Mutating a nanobody against an Hsp90 activator homologue from Tessaracoccus

The target is the Activator of Hsp90 ATPase homologue 1/2-like C-terminal domain-containing protein from Tessaracoccus.

Target sequence: MQTADPAADLTNLEVSLAVHKPLADVWSALMTPPGNEALLGTGGRLGSKGDDWRATDGSYGVTRSFHPMEQIRFSWHADGEAPRTVVDLRLSDQDGHTRLDLAQDRLPVDADLDALSSHWEDALTRLADLA

Starting nanobody, numbered sequentially along the chain: QVQLVESGGGLVQAGGSLRLSCAASGSIDSIKYMGWYRQAPGKERELVAAITSGGSTNYADSVKGRFTISRDNAKNTVYLQMNSLKPEDTAVYYCNFGISRRSGPFSYTMNYWGKGTPVTVSS

The predicted pose of the binder on its target:
């Protein structure tokens, strides 16, 4: 495993969660409007590749890729002045359950990683509870 | 939370030596990698040296043979021994840790940076 060698002025984080529910169930929940809002925040909608979305907390982004039961990738801004980051949510089967791996890249080196990881922890918890 | 504390920078004449230290504190289950980067005025931040949890090291070509990275796992600390210093080594040096931790059902891997320690090598 190669350690991350981030771009000289950028950093990253990853948050992982084991969900004791089948992969198909977690994916189905994610694809509902409440599931989209669990991930993106109230008002967030993934839509189709290339669609932009905005949550009521001011965050916004664009859906970049969409691979059923495997991966969703989207750009993410914390607010209208924040730089663009990239979020990659991967789903995988772990003995009949689901592992969620969320990676956020292109973060400024001075980003508050604790606050961001808590943000995504809350999102993944909402998704897991819904499923 | 994880906090990185750097020390050991300063002013030194060309040909001299400095030893940088960086310690991580906070909620840490494991450290995946540790490293040092530097940024000179007007330049991009560049890798100087890195060491993985398995002990593998990687050095920038410009510092090979002069700089040595090492670690103290008991103290969550990385060191950079800088020998035969040259004026072109003048920069702010930043430590960088890839840190894993667990909290309840969650696992985290996060890439933390120190605030930087300035190194000036006078001719």

All structures and binding outcomes here are computed predictions, with no measurements behind them.

Round 1. What happens when the starting nanobody, the first template, receives F106Y and N111D in its CDR3 loop?

Prediction: Binding is greatly reduced, and no reliable pose emerges. In the template, F106 rests against target V15, L17, E121 and L124, while N111 hydrogen-bonds to target T11 and N12. Either the added hydroxyl or the new negative charge could be responsible.

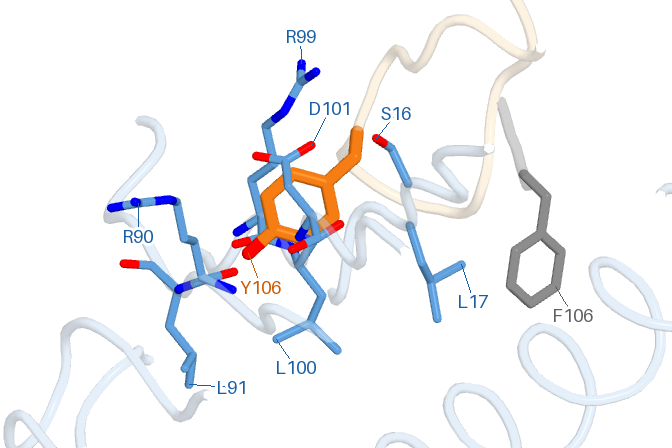
F106Y overlaid on the earlier pose near target S16, L17 and L100, with the old side chain gray, the new one orange and target residues blue. These views use one predicted model apiece and draw its polar contacts as dashes; the text follows the consensus of the predictions, so the two can differ.

Round 2. How do the CDR3 mutations M110L and Y112F fare?

Prediction: Binding is essentially unchanged, so the template stays. Leucine keeps methionine's contact with target L13 but loses target L113. Phenylalanine still touches L113 but lacks tyrosine's hydrogen bond to target D114. A new bond from the binder's V2 backbone to D114 may compensate.

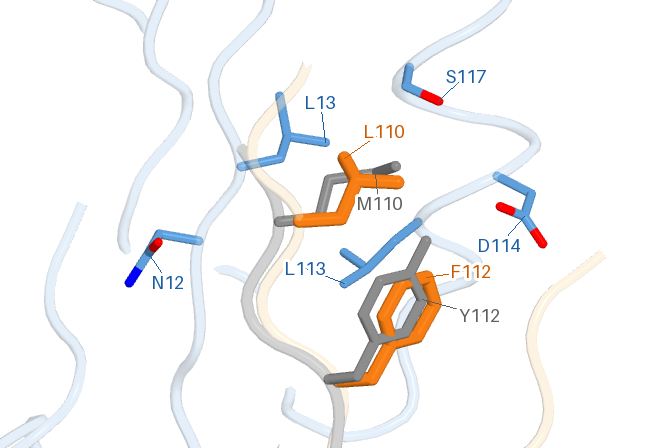
M110L and Y112F beside target L13, L113 and D114.

Round 3. What does M110Y do on its own?

Prediction: It reduces binding and leaves the pose uncertain. The template's flexible methionine lies against target L13 and L113, where a broad, rigid ring may fit less easily.

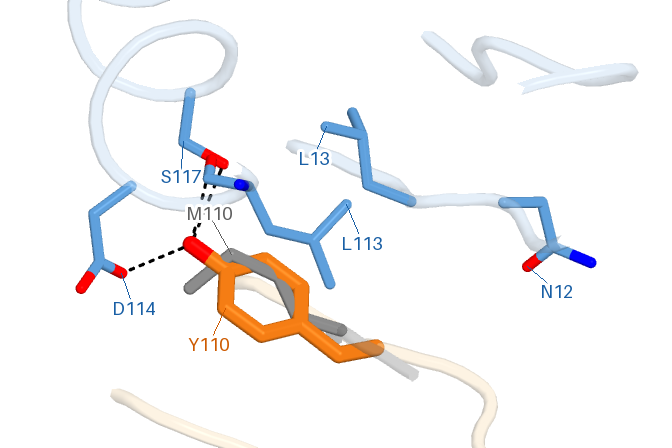
M110Y with target L13 and L113.

Round 4. How does the template respond to N111F?

Prediction: Binding is sharply reduced, with no dependable pose. The binder's asparagine bonds to target T11 through both backbone and side chain. Phenylalanine cannot supply that side-chain bond, and its bulk may disturb the backbone pairing with target N12.

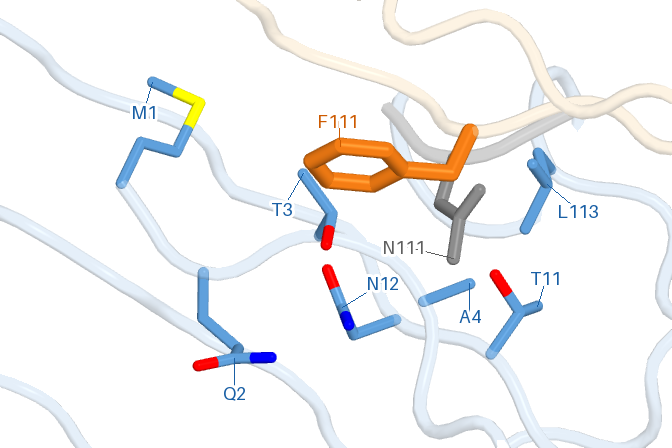
N111F near target T11 and N12.

Round 5. What follows from pairing F106S with M110L?

Prediction: The pair greatly reduces binding, and the nanobody cannot be placed reliably. Since M110L is tolerated alongside Y112F in round 2, suspicion falls on serine, which offers little to cover target V15, L17 and L124.

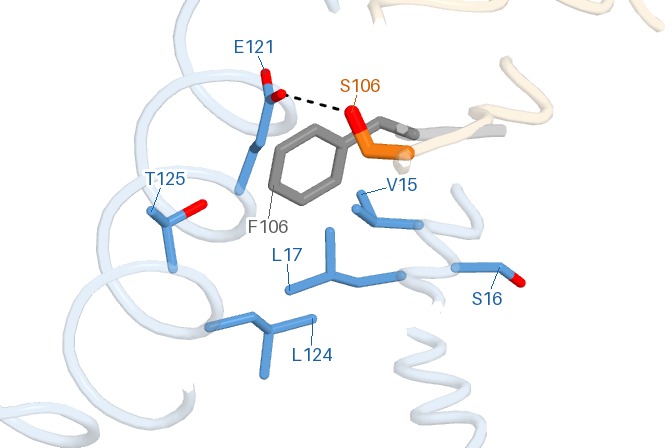
F106S among target V15, L17, E121 and L124.

Round 6. What is the effect of N111I?

Prediction: Binding is much reduced, without a convincing pose. Like phenylalanine, isoleucine has no polar group for target T11. Both single mutations suggest that asparagine's small amide matters here.

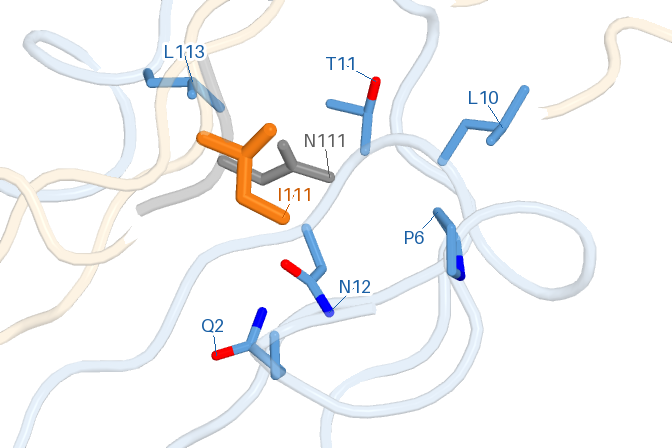
N111I beside target L10, T11 and N12.

Round 7. How do the CDR3 neighbours P105G and F106Y perform together?

Prediction: They strongly reduce binding, leaving no trustworthy pose. Both original residues touch target L17. Glycine may loosen the loop, and tyrosine may push a hydroxyl into a largely nonpolar patch, but these effects cannot be separated.

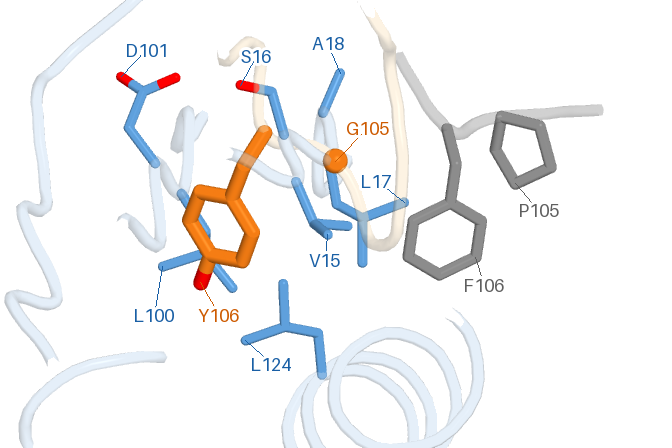
P105G and F106Y overlaid on the earlier pose near target V15, L17 and A18.

Round 8. What comes of F106M with S107V?

Prediction: Binding is greatly reduced and the pose is unresolved. Methionine is hydrophobic but may not reproduce the ring's fit against target V15, L17 and L124. Binder S107 pairs with target S16 through the backbone, which valine could also do, so the contacts identify no clear culprit.

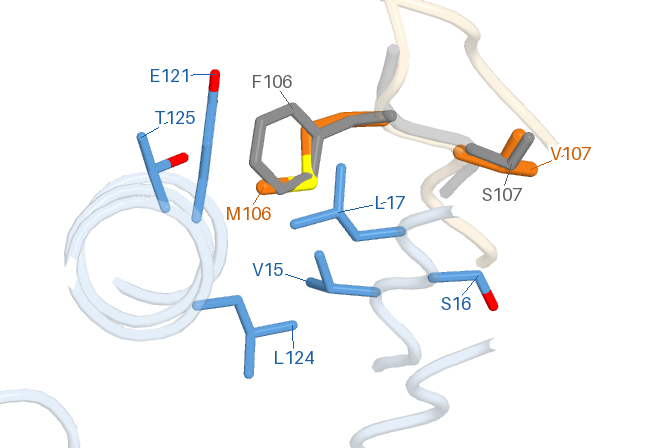
F106M and S107V with target V15, S16 and L17.

Round 9. What happens with T52K in CDR2 and P105D in CDR3?

Prediction: Binding is improved, and both mutations enter the template. Binder position 52 has no steady target contact before or after. At 105, proline's packing against target L17 gives way to an aspartate that only grazes target S16, L17 and A18. These contacts do not explain the gain.

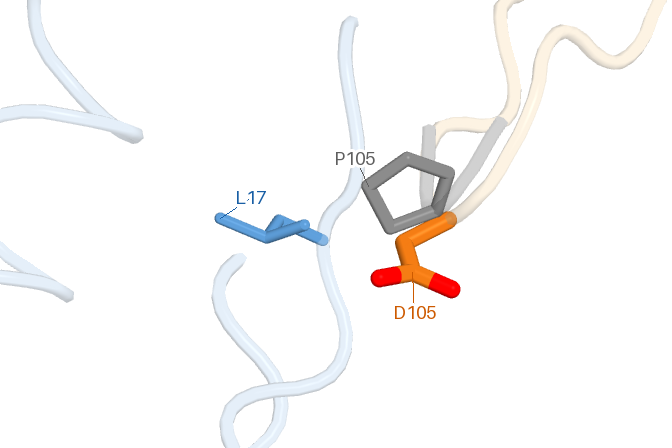
P105D next to target L17.

Round 10. How does this template take K52Y together with N96M in CDR3?

Prediction: Binding is severely reduced, with no reliable placement. Neither original residue touches the target consistently, so the cause is unclear, though an indirect effect on loop shape is possible.

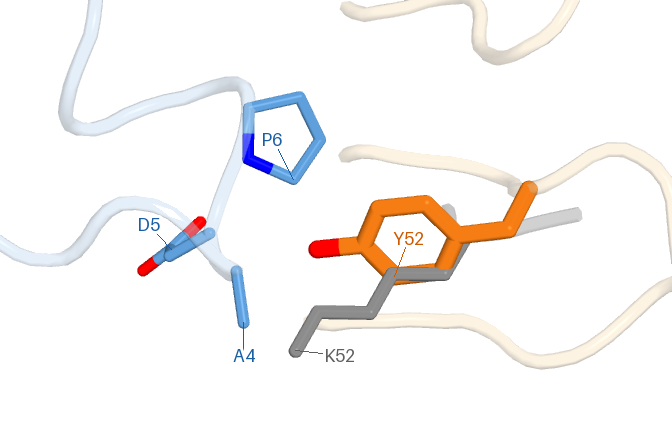
K52Y near target A4, D5 and P6.

Round 11. What does S107P do?

Prediction: It greatly reduces binding, and no credible pose remains. Binder S107 makes a backbone hydrogen bond with target S16, in a strand. Proline lacks the amide hydrogen and restricts backbone angles, so it probably disrupts this pairing.

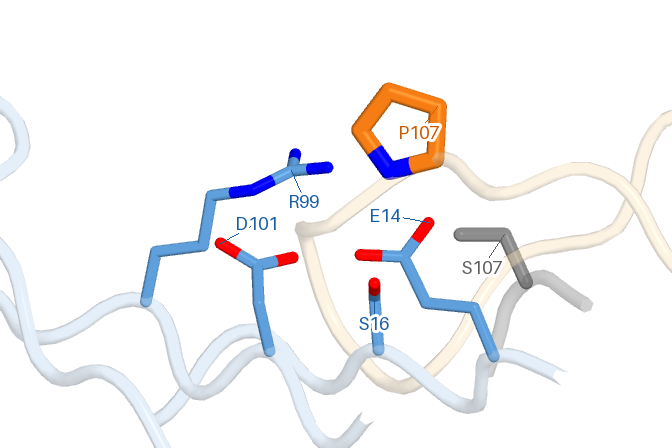
S107P overlaid on the earlier pose near target E14 and S16.

Round 12. What results from Y108R and M110P in CDR3?

Prediction: Binding is sharply reduced and the pose is uncertain. The template's Y108 touches target V15 and S117 and hydrogen-bonds to E121, while its M110 meets target L113. Proline could distort the backbone pairing on either side of it, but this round cannot divide the blame.

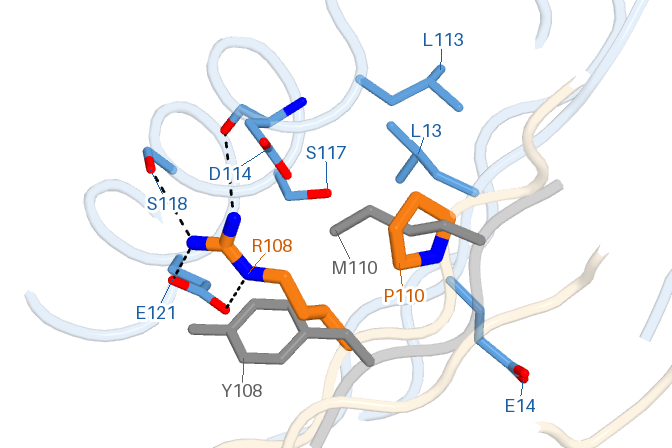
Y108R and M110P among target L113, D114, S117 and E121.

Round 13. How does F106H fare alone?

Prediction: Binding is greatly reduced, with no settled pose. Histidine keeps a ring but is more polar, suggesting that target V15, L17 and L124 favor a hydrophobic partner.

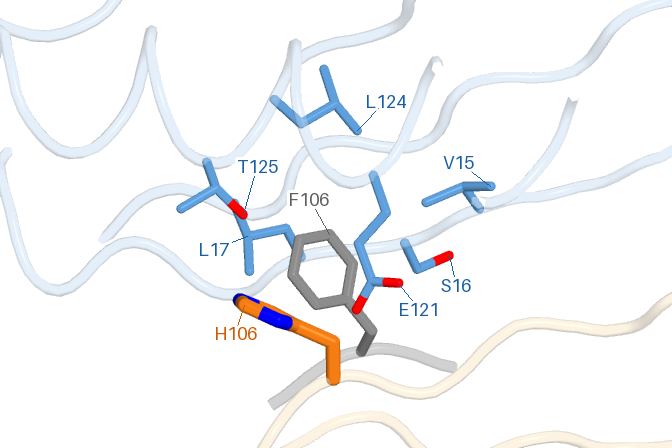
F106H with target V15, L17 and L124.

Round 14. What about K52Y combined with F106Y?

Prediction: The combination strongly reduces binding and gives no dependable pose. Binder K52 has no steady contact to lose, whereas F106 sits against target V15, L17 and L124. Tyrosine at 106 has now fared badly with three different partners, but K52Y also features in round 10, so either could contribute.

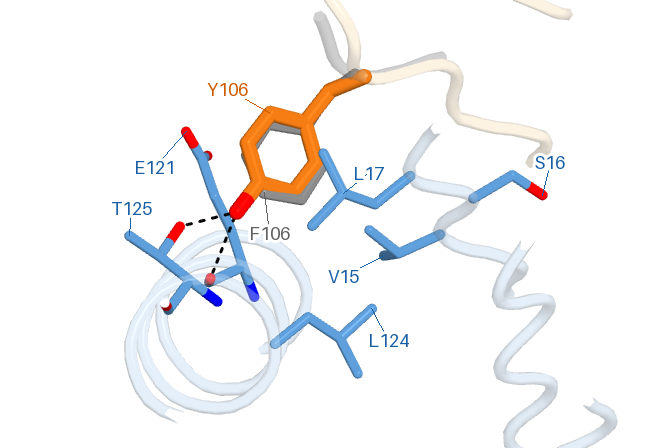
F106Y beside target V15, L17, E121 and L124.

Round 15. What follows from K32N in CDR1 and the reversal D105P?

Prediction: Binding is about unchanged, and the template keeps K32 and D105. Proline regains its packing against target L17, while neither residue at binder position 32 makes steady contact. This hints that aspartate is not essential to the gain in round 9, although K32N clouds the comparison.

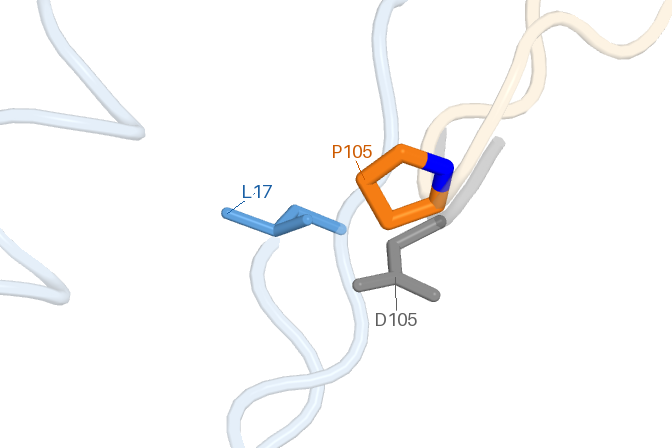
D105P next to target L17.

Round 16. How do Y33E in CDR1 and S107N affect the design?

Prediction: Binding is reduced. Glutamate loses tyrosine's faint contact with target T3, while asparagine preserves the backbone bond to target S16. Binder N111 trades a hydrogen bond to target T11 for one to N12. Binder Q1 gains a hydrogen bond and R101 a salt bridge, both with target D114, so new contacts alone do not guarantee a better prediction.

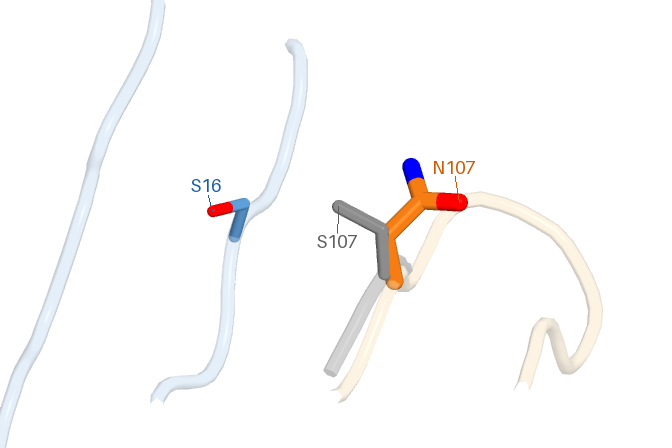
S107N beside target S16.

Round 17. What happens when CDR3 receives G98L and Y108R?

Prediction: Binding is improved, and both mutations join the template. Arginine retains the contact with target S117 and replaces tyrosine's hydrogen bond to E121 with salt bridges to target D114 and E121. It also hydrogen-bonds to target S118 and the D114 backbone. A long, positive side chain plausibly suits this acidic helix, which points toward proline as the problem in round 12.

The pose also shifts. Binder Q1 gains contacts with target D112 and L113, and binder M110 with target D114. Meanwhile binder F106 leaves target V15 and L124, and binder N111 loses a hydrogen bond to target T11. Binder position 98 has no steady contact before or after, but G98L may contribute indirectly.

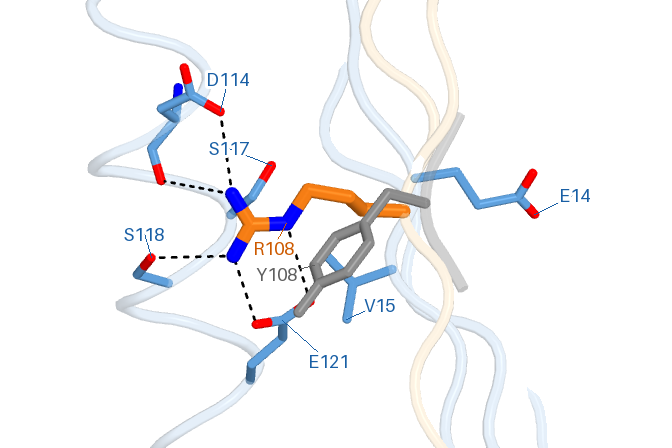
Y108R among target D114, S117, S118 and E121.

Round 18. What does F106L do in this template?

Prediction: It improves binding and is kept. Leucine touches target L17 and E121, as phenylalanine does, and the binder's framework R45 gains a hydrogen bond to the backbone of target A8. A smaller hydrophobic side chain may fit the shifted pose better, though whether it would help in the earlier pose is unknown.

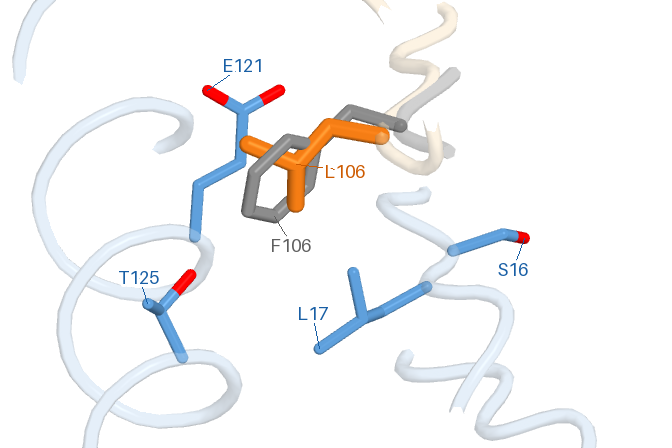
F106L with target L17 and E121.

The best design overall comes from round 18 and carries T52K, G98L, P105D, F106L and Y108R. Its predicted binding is greatly improved over the start, and its interface is modelled with confidence.

Final sequence: QVQLVESGGGLVQAGGSLRLSCAASGSIDSIKYMGWYRQAPGKERELVAAIKSGGSTNYADSVKGRFTISRDNAKNTVYLQMNSLKPEDTAVYYCNFLISRRSGDLSRTMNYWGKGTPVTVSS

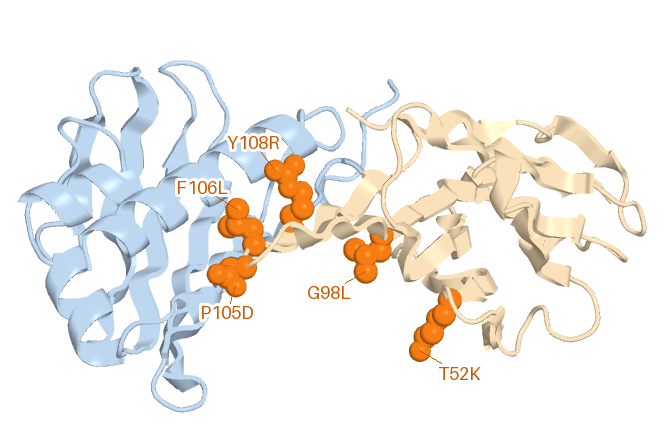
The whole final complex, with the target pale blue, the binder pale orange and the side chains that differ from the start as orange spheres.

The predictions favor a CDR3 that runs along the target's strand, with binder residues 105, 107, 109 and 111 pairing backbone to backbone with target A18, S16, E14 and N12, respectively. Serine at 107 and asparagine at 111 remain the preferred choices. Position 105 accepts proline or aspartate, the latter hydrogen-bonding to target H20 in the final model.

Toward the target's acidic helix, the favored design offers positive charge: binder R108, introduced together with L98, bridges target D114 and E121, and binder R101 also pairs with D114. Binder position 106 favors a hydrophobic side chain of suitable shape, with leucine preferred over phenylalanine in the shifted pose. Further nonpolar contact comes from binder M110 and Y112 on target L113, where leucine and phenylalanine are tolerated as a pair, and from binder W113 on target V109.

The predictions argue against proline at binder position 107 and probably 110, tyrosine at 110, bulky nonpolar residues at 111, and histidine or probably other polar side chains at 106.